User: Here is the target, a holo-[acyl-carrier-protein] synthase from Alphaproteobacteria: MIIGIGTDMTVTARIEASCQRLGNRFLDRIFTSAEQSESITRGSRRMDFLASRFAAKEAVWKAINADRQAVIALNEIEILPDPSGAPKVTLYGSALNVARAKGLKNWQIDISLSDESGLALAFVVFSAP

And the starting nanobody: QVQLQESGGGLVQAGGSLRLSCAASRSIPNLLATNWYRQPPGMQRELVATISNDGRTYYADSVKGRFTISRDRARNTVYLQMNSLKPEDTGVYYCNAVVLEVSTRSFESYWGQGTQVTVSS

Predicted structure:
């Protein structure tokens, strides 16, 4: 059963500008340390990676928090590649509590990402049996 | 099978104005955004402006304050009003629509053929 869906589009240049202006304050507020470390391995694609994860976090936030009742920080939503390279969502803190409250024991988050031509796109489905 | 058709390009003197149009052949279901890109001579295509389906807009720094993106839903048309044009604005302008394909959980892009804008000094 689908509980919620979320979409987001982020312009990569906006993320790059925020990194340049705010530095580590922006990064630590939005991204986990694991995501920041992974971004460094991406070389020239670092900003594409960060913009992709920003869009993904916003889409997850929208999918789990459609009633807007919870305060959820974006660094509580982590998206990293699994062993196959596919994006895997892990939730912490308030984000995890909301997912458990709405999806109980068997909640699931599925995510589709695309980045091209300066745009980062995310589509999220939040579901439970 | 959405088709996008740009129009309104041409030759204009620096400081002049043009209005580009991007007409869709039909209403676009699950539209996320309509975008204007431009490709200056000998350079890569770059994002100029975006209007999301919910009306939020973005402009590249090089055009901010001079260009305005807008939408006429009844005509399935998105416009780019370009004021105070500079020679640096010369290039081919492309319309792009990004659509969510729910059944495949994927994104689709539709592109127009492009319209030439030439700004003489």

Where do they meet?

Reply: Mostly on the target's strands, around T7 to V11 and D110 to V125, with R14 on a helix and S117 in a loop. All three nanobody CDRs and some framework residues take part. Numbering runs sequentially along each chain, with no antibody scheme. Every structure here is computed, and each effect on binding reflects a prediction model's judgment of the interface, not a measurement. Each round alters the parent, the best design so far.

User: The first round swaps A to W at position 33 and F to L at position 107. A33 rests on target M9, and F107 on target L113, S114 and L121 to F123. What happens?

Reply: The pair is predicted to impair binding and is dropped. W33 lies on target T7, D8 and L121 instead of M9, while L107 keeps the old contacts and adds S112. Tryptophan's bulk may shift the fit, but neither swap is isolated.

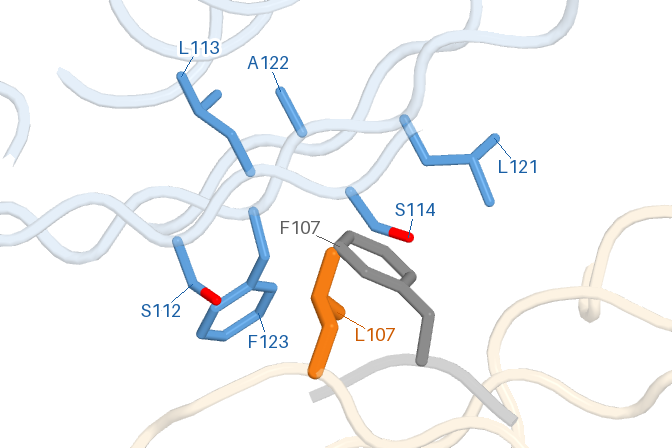
F107L beside target S112 to S114 and L121 to F123, with the old side chain gray, the new orange and the target blue. The close-ups each come from a single predicted structure, whose polar contacts are dashed; the description keeps to bonds found in a majority of the models.

User: What about T to I at position 57 with V to I at position 102? Neither has a steady target contact.

Reply: Predicted binding improves, and both enter the parent. The backbone of I57 hydrogen-bonds to target R14, while I102 stays out of contact. That bond may help, though either swap could be responsible.

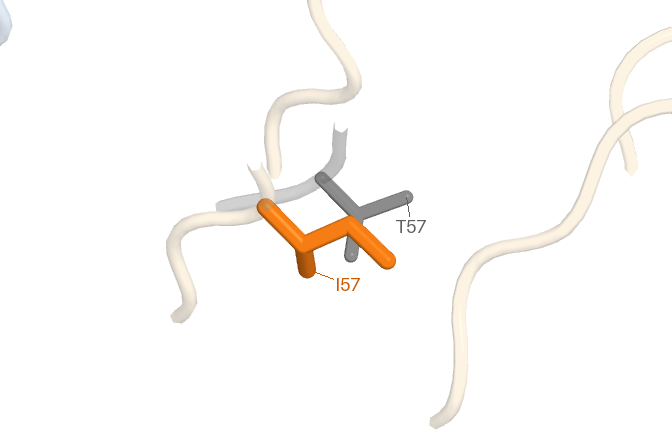
T57I, with no target residue near enough to draw.

User: And R to H at position 56? In this parent, R56 forms a salt bridge with target D8 and sits near the like-charged target K62.

Reply: This is predicted to impair binding. H56 holds no lasting contact, so losing the bridge probably outweighs any relief from repulsion.

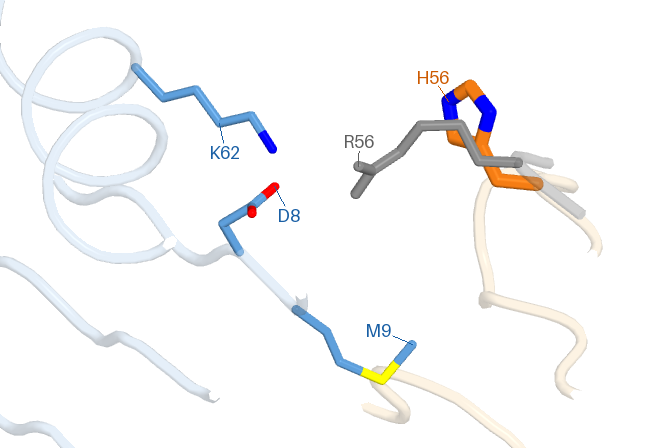
R56H with target D8, M9 and K62.

User: In CDR3, L100 leans on target F123. How does L to E at position 100 fare?

Reply: It is predicted to impair binding severely, and the model cannot place the nanobody reliably. A carboxylate probably pays heavily for giving up water beside a nonpolar ring.

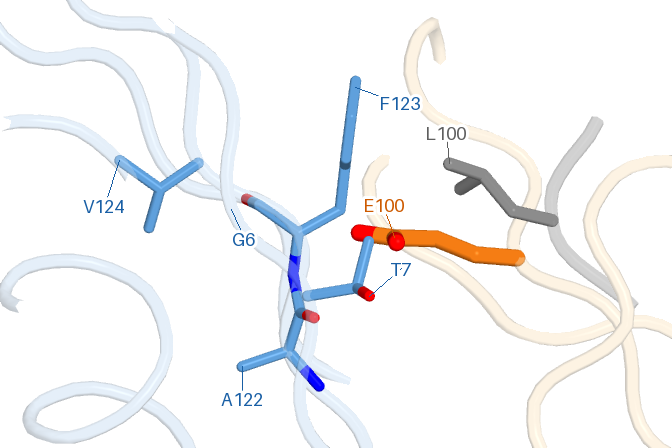
L100E with target T7, F123 and V124.

User: Take L to Y at position 100 with F to L at position 107. L100 meets target F123, and F107 covers target S114 and L121 to F123.

Reply: Again the prediction is sharply impaired binding, with no trustworthy pose. Reshaping two residues that share target F123 may spoil the packing, but their effects cannot be separated.

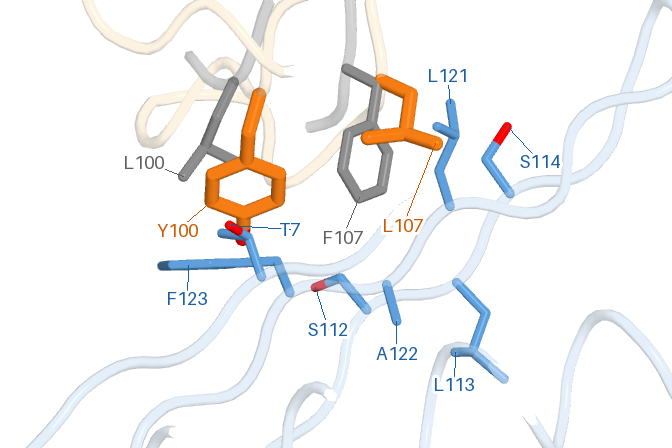
L100Y and F107L with target T7, L121 and F123.

User: How about L to Q at position 32 and N to K at position 35? L32 touches target T7, and N35 grazes target M9 and L119.

Reply: Together they are predicted to impair binding greatly, leaving the docking uncertain. Lysine's charge may be unwelcome near those greasy side chains, though glutamine could contribute too.

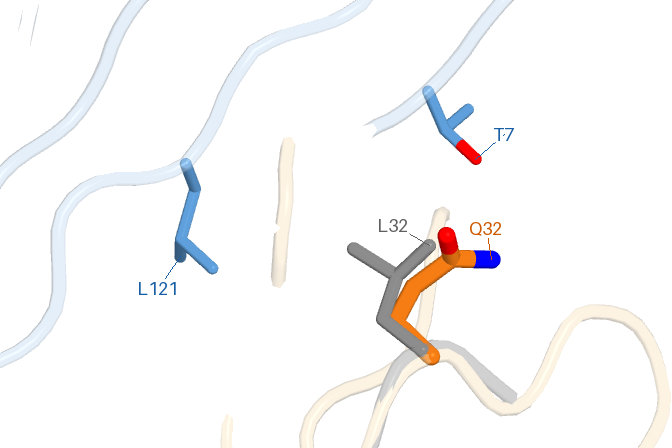
L32Q with target T7 and L121.

User: Next is A to F at position 33 with S to N at position 109. A33 sits on target M9, and S109 brushes target E116.

Reply: Binding is predicted to be much impaired. F33 reaches target M9 and L121, N109 has no steady partner, and framework Y37 loses its hydrogen bond to the backbone of target S117. Crowding at 33 is possible, but the contacts hardly explain so large a drop.

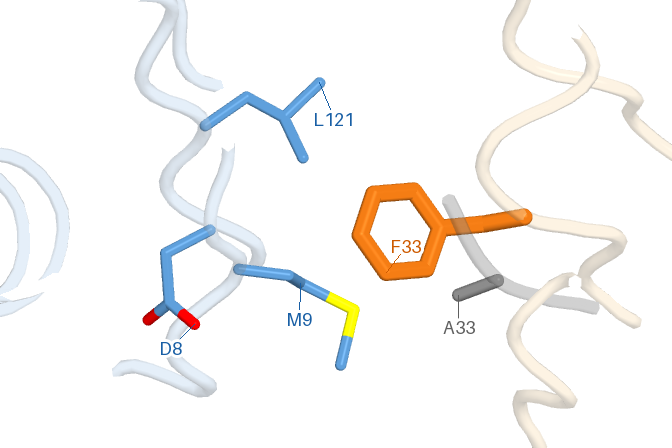
A33F with target D8, M9 and L121.

User: What does L to Y at position 32 do, where leucine touches only target T7?

Reply: It is predicted to improve binding and joins the parent. Y32 packs along target T7, D8 and M9, hydrogen-bonding to the T7 side chain and the backbones of T7 and D8. A ring with a hydroxyl seems to suit this strand, offering both surface and polar pairing. The gain comes even though binder R56 loses its salt bridge.

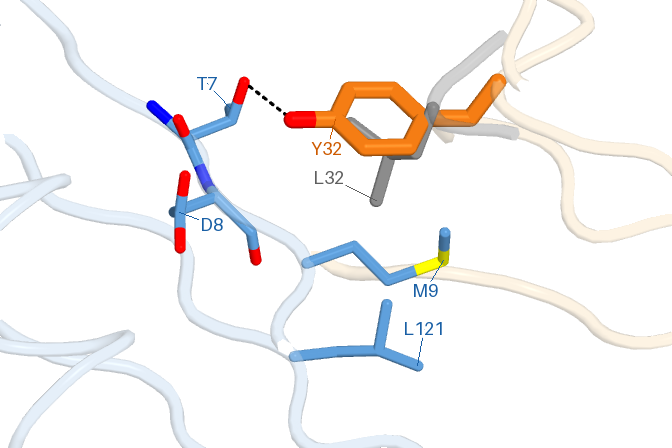
L32Y with target T7, D8, M9 and L121.

User: F107 now lies against target T7, L121 and A122. What about F to M at position 107?

Reply: The model predicts impaired binding. M107 spreads over target S112 to S114 and L121 to F123, but binder Y32 loses a hydrogen bond to target T7, and both Y32 and A33 leave target M9. Wider contact here apparently comes at CDR1's expense.

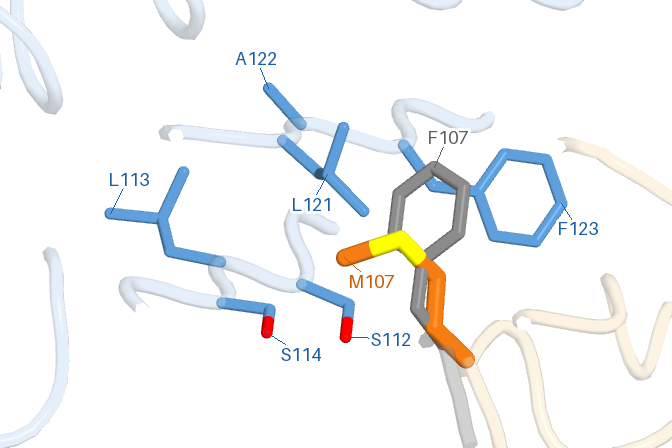
F107M with target S112 to S114 and L121 to F123.

User: Consider Y to L at position 32 with S to L at position 52. Y32 bonds to the target's T7 to M9 stretch, while S52 has no regular contact.

Reply: The combination is predicted to impair binding badly, and no convincing pose emerges. Leucine cannot make tyrosine's hydroxyl bonds, and added bulk at 52 may also cost something.

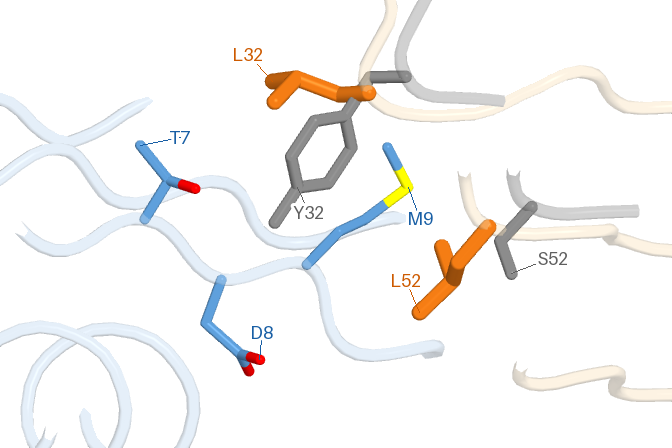
Y32L and S52L with target T7, D8 and M9.

User: And N to T at position 35 with Y to K at position 58? N35 skims target L119, and Y58 rests on target V11.

Reply: A large impairment is predicted, with the nanobody's placement unresolved. Lysine removes a ring from target V11 and may put positive charge near target R14, but the share due to position 35 is unknown.

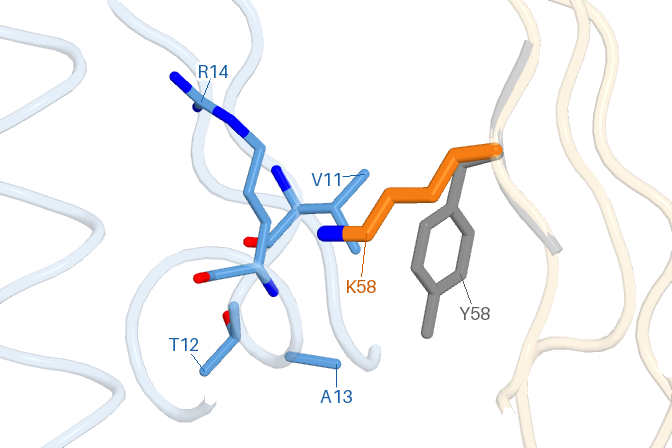
Y58K with target V11, A13 and R14.

User: What of F to K at position 107, where the ring meets target T7, L121 and A122?

Reply: Lysine is predicted to impair binding steeply, giving no dependable complex. This largely nonpolar patch probably cannot compensate for burying a charge.

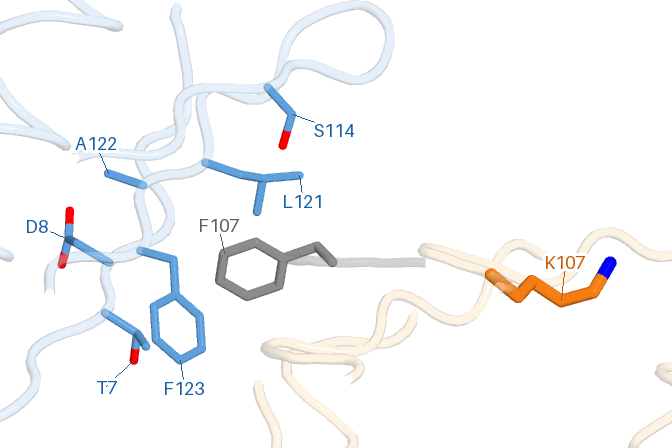
F107K with target T7, L121 and F123.

User: S109 now hydrogen-bonds to target E116. How does S to M at position 109 do?

Reply: It is predicted to improve binding and is carried forward. M109 packs against target E116 and L119, while binder R105 regains a backbone hydrogen bond to target S112. Reaching the leucine with a long nonpolar chain seems worth more than serine's bond.

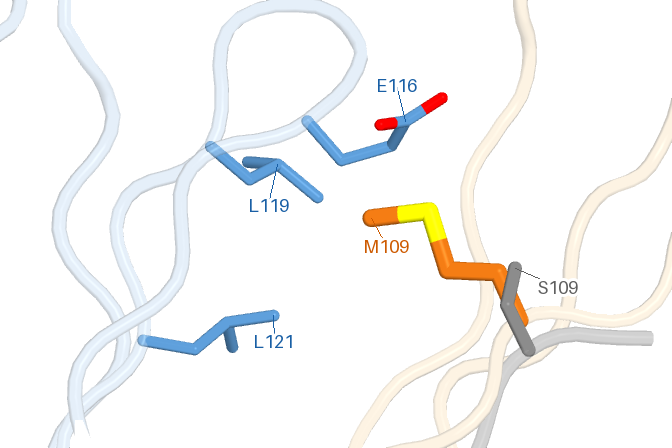
S109M with target E116, L119 and L121.

User: Now Y to H at position 32, where tyrosine packs on target T7 to M9 and bonds to T7 and D8?

Reply: Predicted binding is impaired. H32 touches the same residues but makes none of the hydrogen bonds, suggesting that a ring alone is not enough.

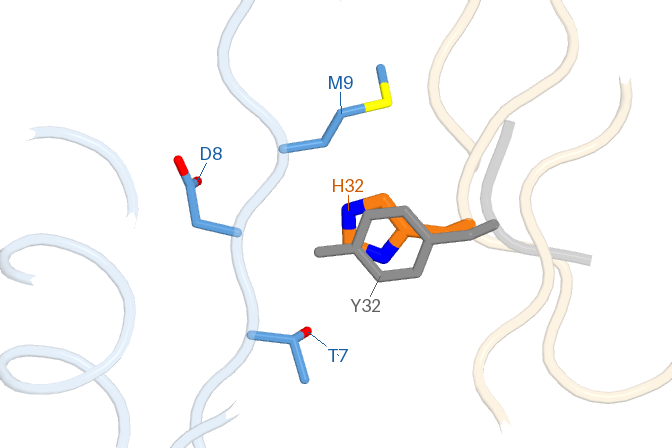
Y32H with target T7, D8 and M9.

User: And F to D at position 107, replacing the ring on target T7, L121 and A122?

Reply: That is predicted to impair binding drastically, without a credible pose. Since lysine fares similarly, the patch appears to disfavor charge of either sign.

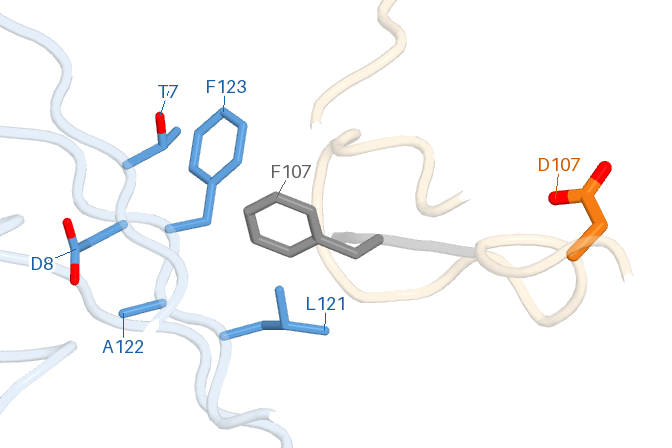
F107D with target T7, L121 and F123.

User: Y58 lies across target V11 and R14 in this parent. What follows from Y to R at position 58?

Reply: The swap is predicted to impair binding. R58 still touches target R14 but leaves V11, so charge repulsion and lost packing are both likely costs.

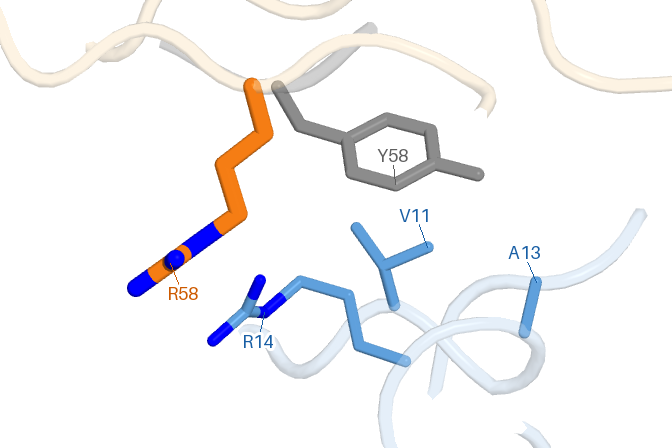
Y58R with target V11, A13 and R14.

User: How about Y to N at position 32, given tyrosine's bonds and packing along target T7 to M9?

Reply: Asparagine is predicted to impair binding. It only brushes target T7 and M9. Although polar, it is probably too short to bond where tyrosine does.

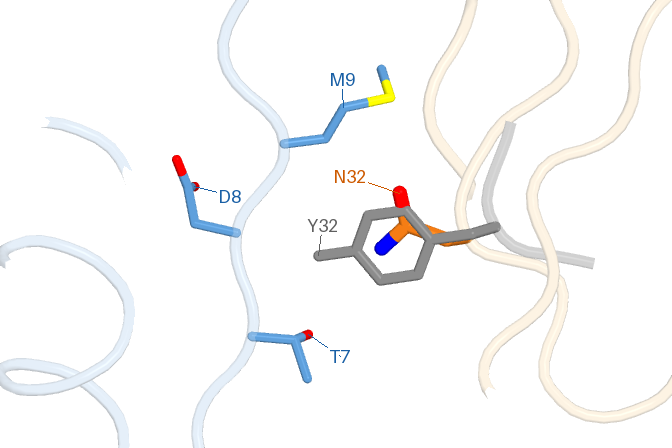
Y32N with target T7, D8 and M9.

User: And Y to L at position 32 alone, at that same T7 to M9 stretch of the target?

Reply: It is predicted to impair binding, with L32 keeping only target T7 and no hydrogen bonds. The drop is milder than when paired with the swap at 52, hinting that L52 adds harm, although the parents differ.

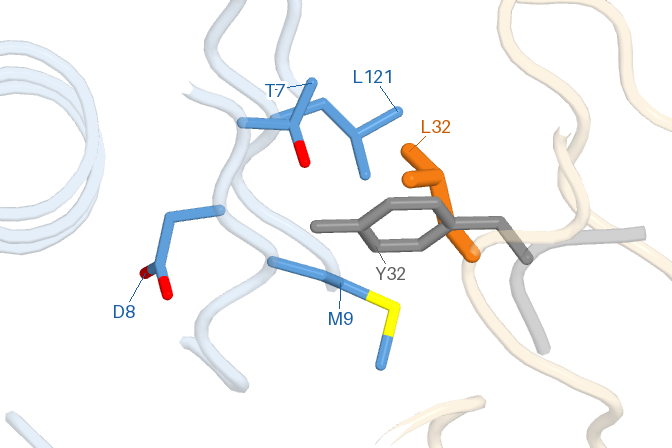
Y32L with target T7, D8, M9 and L121.

User: Which design comes out best, and what does this target want?

Reply: The best carries Y32, I57, I102 and M109. It has a confidently modelled interface and is predicted to bind far better than the start: QVQLQESGGGLVQAGGSLRLSCAASRSIPNLYATNWYRQPPGMQRELVATISNDGRIYYADSVKGRFTISRDRARNTVYLQMNSLKPEDTGVYYCNAVVLEISTRSFEMYWGQGTQVTVSS

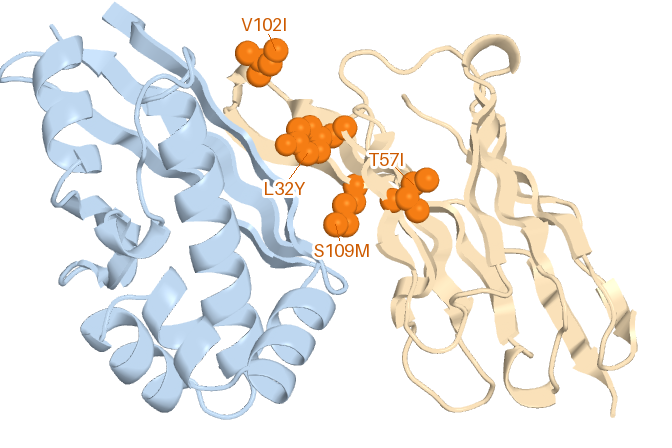
The final complex, target pale blue and binder pale orange, with side chains that differ from the start as orange spheres.

The predictions favor a mostly nonpolar surface over the target's strands, anchored by well-placed hydrogen bonds. Binder position 32 wants tyrosine, which both covers and bonds to the T7 to M9 strand. Position 107 prefers phenylalanine against target T7, L121 and A122, and 100 leucine against target F123. Tyrosine suits 58, over target V11 and R14, and methionine suits 109, reaching target L119.

Binder Y37 at target S117, V98 at target L121 and R105 at target S112 and F123 also support the interface, but are never varied. The isoleucines at 57 and 102 are favored only as a pair and hold no steady contact in the final model.

The predictions argue against charge at 107, an acid at 100, positive charge at 58, histidine at 56, and smaller substitutes for tyrosine at 32. Large rings at 33 also look unfavorable, though they appear only alongside other swaps.